Student: The target is a DUF3349 domain-containing protein from Myxococcaceae.

Target sequence: MNSPSYLVNTVALINRAFPGGLSEADYLPLLVVLYPHMSNRNLAEVVSHVTRRDYAFVLNDVYAVGGGAELDPSAVAIVRAQLVAVGLDEWSKAD

Starting nanobody, numbered sequentially along the chain: QVQLVESGGGLVQAGGSLRLSCAASGFTVSDYIMAWYRQAPGKQRELVAAIFIDGRTIYADFVKGRFTISRGNAKNTVYLQMNSLSVEDTAVYYCATGDRRNTSGNFQYWGQGTQVTVSS

Backbone model:
């Protein structure tokens, strides 16, 4: 589901979690954390916007995450904690 | 040197079909992510279709099953078959490529484009 307010709210969540910007090391862990909460296309759209990565590249990475791409579990846990601290749980329950 | 040259554009009536070609040199098309973008006057360039190294394809929502991206490895060429064209498809169509491992996360090489004009 793609809408202007949904895009704005998700971008705001990410910007609160990463006020200095999203590092290269946090990029794939961010996809892993958000994957269960969003459609592949919406996740790719939001992350493409935030990182200035091309949508097709981000969508390819979203597919890899959904297919079980290997990532360091501690890297994922750190990013999850950062998002929880700024409202991930509340965001994930919004309609 | 990487070069991409688009061809196959032109004037077509609504409901018609065109096949765009993107001839590549300086690399092998099956080793790279290949994409078609389009840009209508006054609008931002937008993704139409992409084909990934593993052969997976993606399409923009507006394509609605009308277009097909494919590779012709013998000719080192990528194609966009466009069917059921409408006036909204009028744009310059660009071929693009880039390596997934490229740290920029963006297409590095672009063709000069081919004009597609759909008359009603």

All structures and binding effects here are computed predictions, not experimental measurements.

For the first trial, should the binder substitutions I58->L/D99->L go into the affinity-maturation round?

Tutor: No; they are predicted to undermine binding. In the parent sequence, meaning the best design so far, CDR2 residue I58 rests against target A56, L59 and Y63, while D99 in CDR3 only grazes target F57. The variant cannot be placed reliably on the target, and neither substitution can be blamed individually.

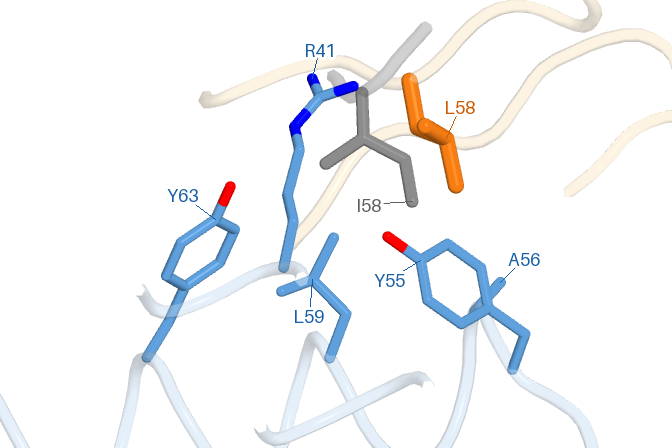
I58->L is shown near target R41, Y55, A56, L59 and Y63, with the old side chain gray, the new one orange and target residues blue. Only one of the repeated predictions is pictured each time, with dashes for its possible hydrogen bonds; a bond that most other predictions lack is treated as absent in the text.

Student: Is F107->L deleterious to binding?

Tutor: Yes, it is predicted to be deleterious. The ring of F107, in CDR3, lies against target D54, A56 and F57. Leucine is still hydrophobic but lacks that broad, flat face, so it may cover the patch less well. That is an inference, as the variant has no dependable modelled pose.

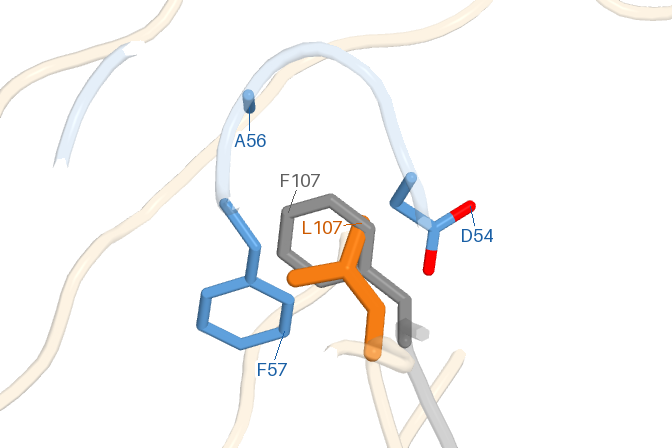
F107->L is shown with target D54, A56 and F57.

Student: What is the net effect of giving the parent sequence R100->Y?

Tutor: No net effect on binding is predicted. R100 in CDR3 only brushes target F57, N60 and A64, so there may be little to lose. How the tyrosine variant sits on the target is uncertain, and R100 stays for this round.

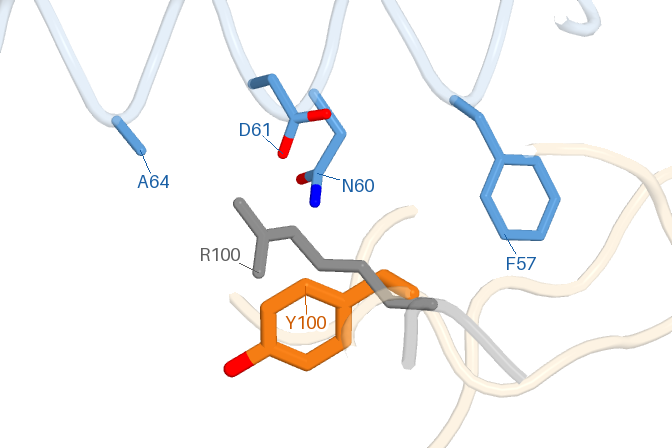
R100->Y is shown with target F57, N60, D61 and A64.

Student: Should T103->E be taken forward?

Tutor: No; it seems to undermine predicted binding. T103 in CDR3 lightly touches target E24 and R53. A glutamate could be repelled by the first or attracted to the second, but without a trustworthy pose the cause of the loss remains open.

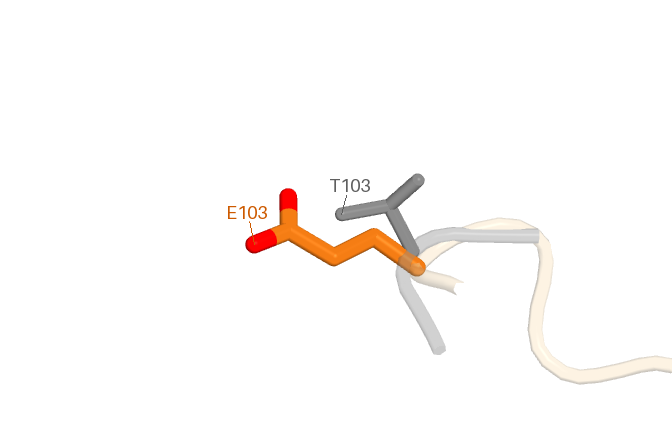
T103->E is shown, with no target residue close enough to be drawn.

Student: Is I58->D/R100->P deleterious to binding?

Tutor: No; it is predicted to be highly advantageous, and the variant becomes the parent sequence. Where I58 offers only nonpolar packing, D58 forms a salt bridge with target R41 and a hydrogen bond to target Y55, while still touching L59. P100, like the arginine, just skims target F57 and N60.

Elsewhere, binder F52 gains contact with target L59, and target D54 gains packing from binder N106 and a hydrogen bond from the F107 backbone. Hydrogen bonds from binder Y37 to target D54 and from binder N106 to the target R52 backbone disappear. The new charge pairing is a plausible explanation, but proline may also stiffen CDR3, and this trial cannot separate the two.

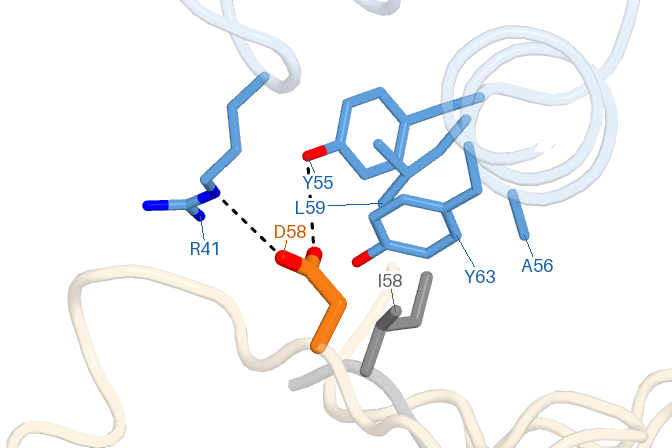
I58->D is shown with target R41, Y55, A56, L59 and Y63.

Student: What is the net effect of S104->E?

Tutor: Essentially none on computed binding, so S104 stays. Either side chain at this CDR3 position scarcely reaches target R53, and no salt bridge appears. Target D54 regains its hydrogen bond from binder Y37 but loses the N106 packing and the F107 backbone bond.

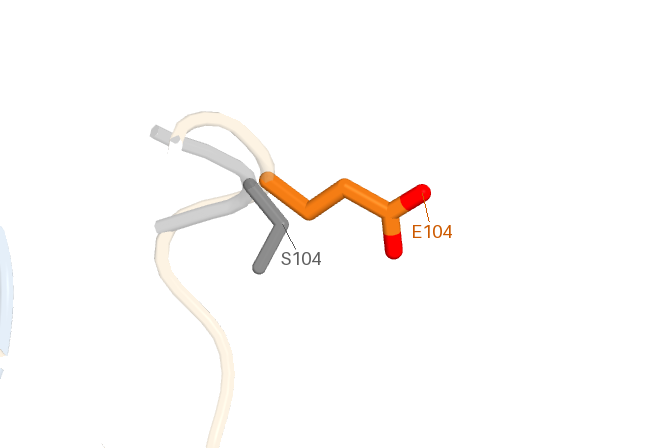
S104->E is shown, with no target residue near enough to be drawn.

Student: Should N106->K/F107->W go into the maturation round?

Tutor: Optional; predicted binding seems unaffected, and the pair is not adopted. In CDR3, N106 touches target D54 and hydrogen-bonds to its backbone, whereas K106 bonds to the backbone of target R52. W107 covers target D54, A56 and F57 as phenylalanine does, but bonds to D54 through its side chain instead of its backbone. Both substitutions could be neutral, or they could cancel.

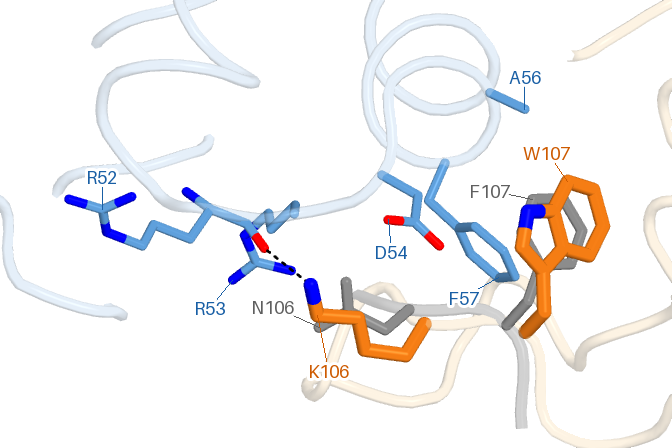
N106->K/F107->W is shown with target R52, R53, D54, A56 and F57.

Student: Is G105->N deleterious?

Tutor: Yes, modelled binding weakens. Both residues at this CDR3 position pair backbone to backbone with target D54, and asparagine adds packing and a hydrogen bond to target R53. However, D54 loses its contacts with binder N106 and its bond to the F107 backbone, although the Y37 bond returns. A side chain here may unsettle the neighboring loop residues.

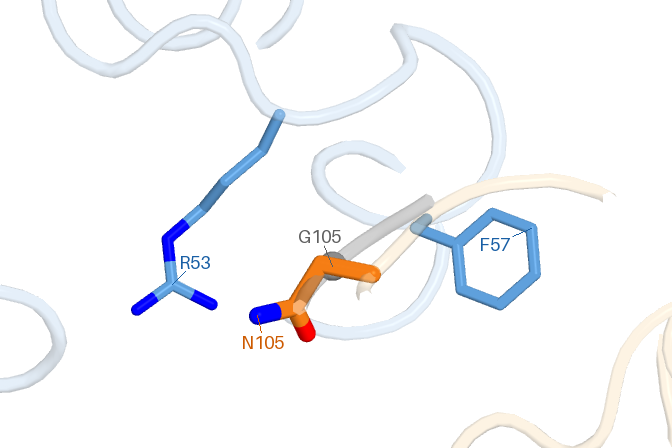
G105->N is shown with target R53 and F57.

Student: What is the net effect of N106->K on its own?

Tutor: A net gain in predicted binding, so it joins the parent sequence. The hydrogen bond moves from the backbone of target D54 to that of R52, while packing against D54 survives. Lysine's length probably lets it serve both, and its charge may suit the nearby aspartate. By comparison, F107->W appears to offset this benefit in the paired trial.

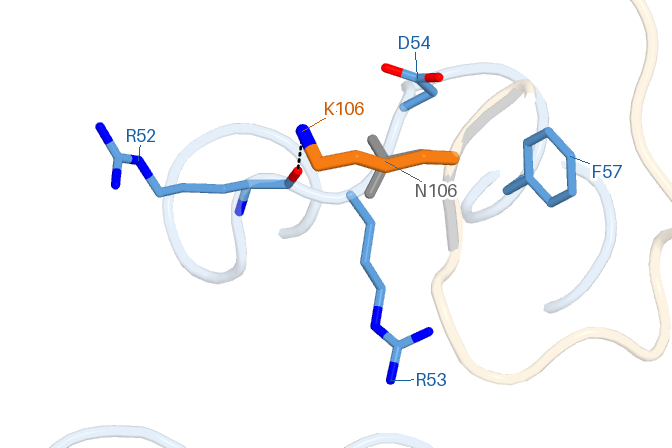
N106->K is shown with target R52, R53, D54 and F57.

Student: Should F52->H/Y59->A be taken forward?

Tutor: No; this CDR2 pair is expected to undermine binding. H52 meets the same target residues as F52, namely A56, L59, N60 and Y63, but is more polar. Binder Y59 makes a backbone hydrogen bond to target R41, which A59 hardly touches, so the tyrosine may help position the backbone. Either substitution could be responsible.

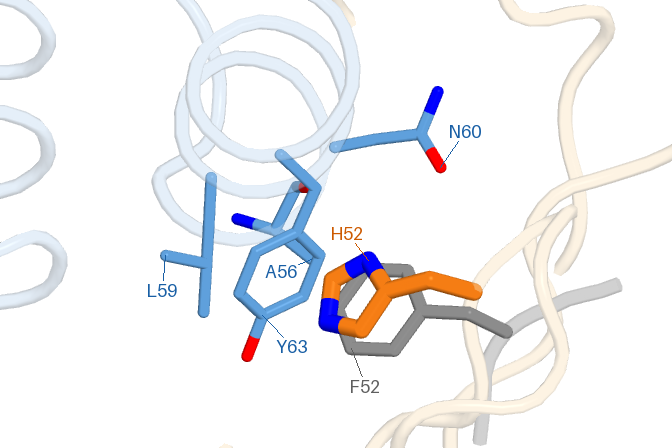
F52->H is shown with target A56, L59, N60 and Y63.

Student: Is T103->Y/G105->W deleterious to binding?

Tutor: Yes, according to the prediction. In the current parent sequence, the T103 backbone hydrogen-bonds to target R53, while Y103 has no lasting contact. W105 keeps the backbone pairing with target D54 and leans on target E24 and R53, yet D54 loses binder K106 packing and the F107 backbone bond. This resembles G105->N, though the tyrosine may contribute too.

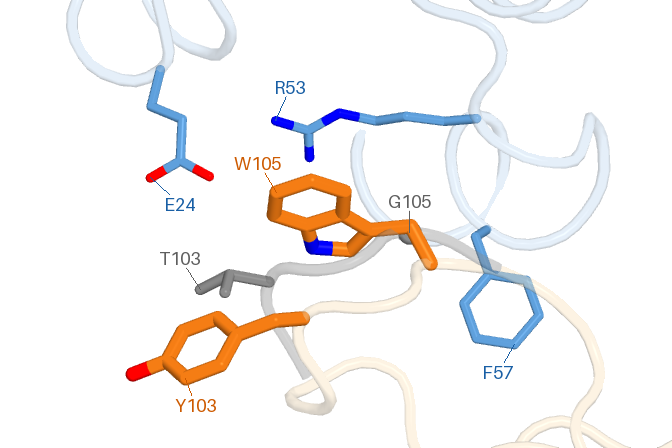
T103->Y/G105->W is shown with target E24, R53 and F57.

Student: What is the net effect of I33->F/G105->T?

Tutor: A large net loss in predicted binding. I33 in CDR1 fits against target A56, F57 and N60, and binder G105 pairs with the target D54 backbone. A larger ring at one site and a branched side chain at the other could each cause crowding, but no reliable pose is available to show either.

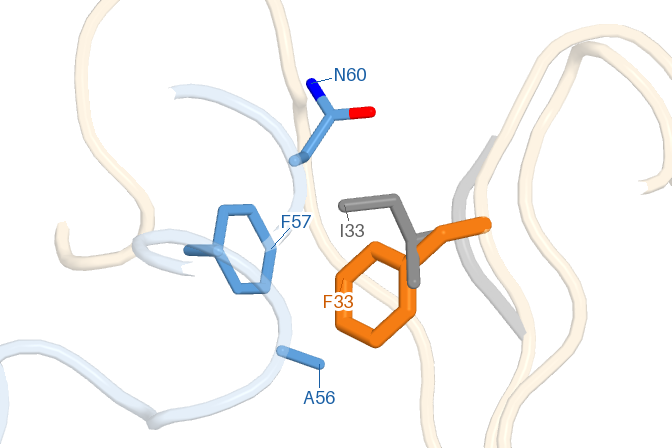
I33->F is shown with target A56, F57 and N60, with the variant laid onto the parent sequence's pose.

Student: Should F52->M go into the maturation round?

Tutor: Optional; computed binding seems unaffected, and F52 stays. Methionine covers the same target residues, A56, L59, N60 and Y63, and the backbone of binder I53 gains a hydrogen bond to N60. This suggests that a sizeable hydrophobic side chain suffices here, with or without a ring.

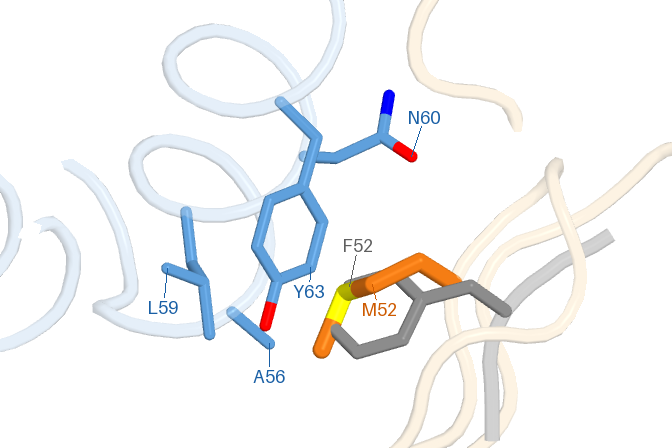
F52->M is shown with target A56, L59, N60 and Y63.

Student: Is I33->V deleterious?

Tutor: Yes, it lowers predicted binding. Valine is only one carbon smaller, but it loses target A56 and F57 and keeps just N60. Binder K106 also stops packing against target D54. Isoleucine's extra reach appears to matter for filling this hydrophobic patch.

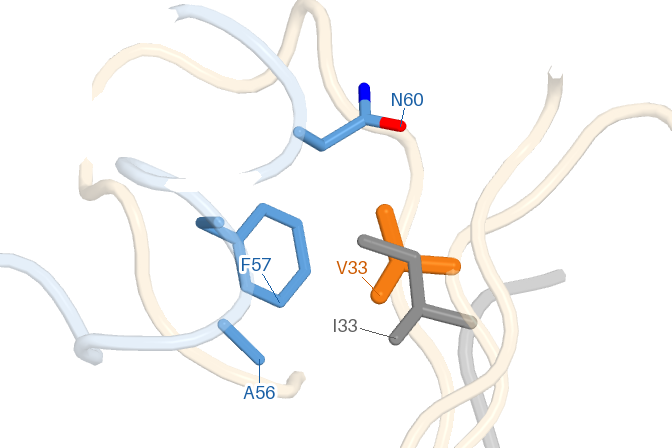
I33->V is shown with target A56, F57 and N60.

Student: What is the net effect of S104->Q/G105->M?

Tutor: A large net loss in modelled binding. Q104 gives up serine's faint contact with target R53. M105 retains the backbone pairing and reaches target Y27, R53 and F57, and binder R56 gains a bond to the target Y63 backbone. Against that, binder K106 loses its hold on target R52 and D54, and F107 loses its backbone bond to D54. The added contacts apparently cannot make up for the disturbed loop, although neither substitution is isolated.

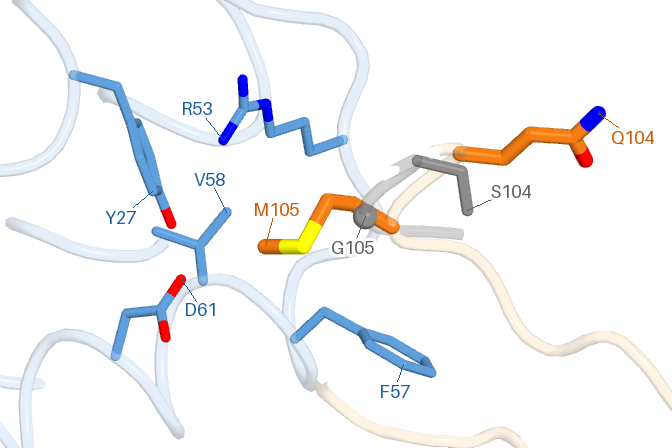
S104->Q/G105->M is shown with target Y27, R53, F57, V58 and D61.

Student: Should I53->P be taken forward?

Tutor: Yes; it is predicted to boost binding and enters the parent sequence. I53 in CDR2 has no persistent target contact, and P53 merely grazes target N60, so contacts do not explain the gain. Proline might hold the loop in a useful shape beside binder F52.

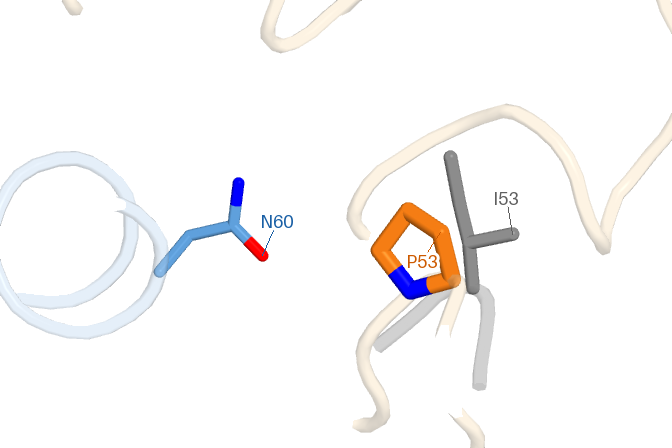
I53->P is shown with target N60.

Student: Is R56->W deleterious to binding?

Tutor: Yes, it is predicted to be severely deleterious. Both side chains at this CDR2 position lie against target Y63, but with tryptophan present, binder F52 loses its own contact with that tyrosine. The rigid, bulky indole may keep the two binder residues from sharing it.

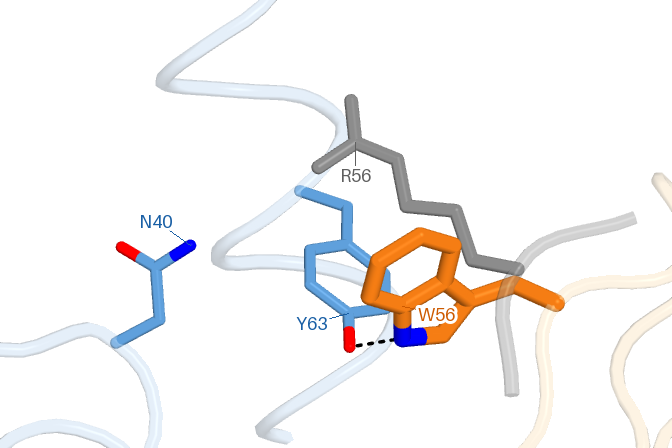
R56->W is shown with target N40 and Y63.

Student: What is the net effect of G98->D?

Tutor: A large net loss in expected binding. G98 in CDR3 only just touches target F57. Aspartate would add bulk and charge beside that ring and near the acidic target D54, but this explanation is tentative because the variant's placement is unresolved.

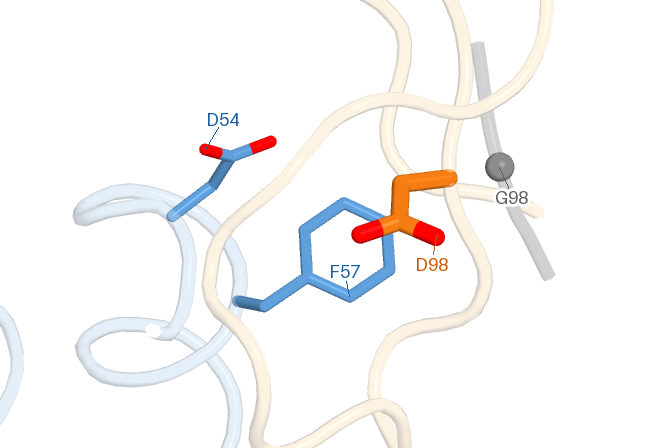
G98->D is shown with target D54 and F57, with the variant laid onto the parent sequence's pose.

Student: Should R56->Q go into the maturation round?

Tutor: Optional; predicted binding seems unaffected, so R56 stays. Glutamine rests against target Y63 as arginine does. Together with the tryptophan result, this suggests that a slender, flexible side chain matters more here than a positive charge.

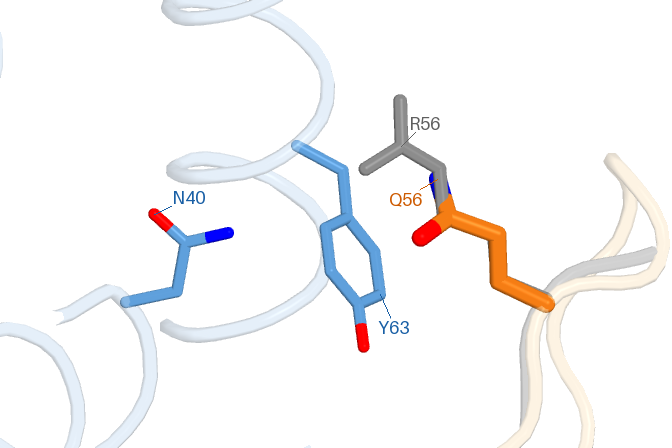
R56->Q is shown with target N40 and Y63.

Student: Which design ranks best overall?

Tutor: The one carrying I53->P/I58->D/R100->P/N106->K. Its predicted binding is far better than that of the start, and its interface is modelled with confidence.

Its sequence is: QVQLVESGGGLVQAGGSLRLSCAASGFTVSDYIMAWYRQAPGKQRELVAAIFPDGRTDYADFVKGRFTISRGNAKNTVYLQMNSLSVEDTAVYYCATGDPRNTSGKFQYWGQGTQVTVSS

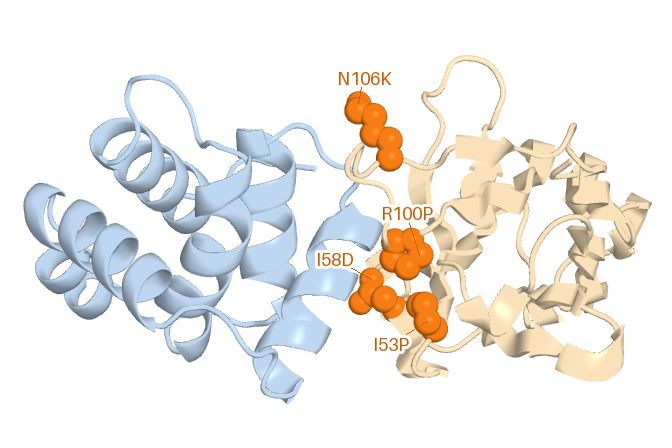
The whole final complex is shown with the target pale blue, the binder pale orange and the side chains that differ from the start as orange spheres.

Student: What does this target want from a binder?

Tutor: The predictions favor a hydrophobic center flanked by polar anchors. In the center, binder I33, F52 and F107 cover the target's helical face of A56, F57, L59, N60 and Y63. Position 33 prefers isoleucine to the shorter valine, 52 accepts phenylalanine or methionine, and 107 does best with phenylalanine among the residues tried. Arginine or glutamine at binder 56 suits target Y63, and framework L47 rests against target Y55.

On one flank, target R41 pairs with the acidic binder residues D58 and D61 and with the Y59 backbone, although the benefit of D58 is seen only together with P100. On the other, target R52 and D54 are held by CDR3, where the predictions favor glycine at 105, lysine at 106 and the backbone bonds of G105 and F107. Proline is also favored at binder 53, perhaps for loop shape.

They argue against tryptophan at binder 56, aspartate at 98, glutamate at 103 and replacing G105. Every variant tried with a side chain at 105 has weaker predicted binding, even when that side chain makes new contacts, so a substitution is best judged by what its neighbors lose as well as by what it gains.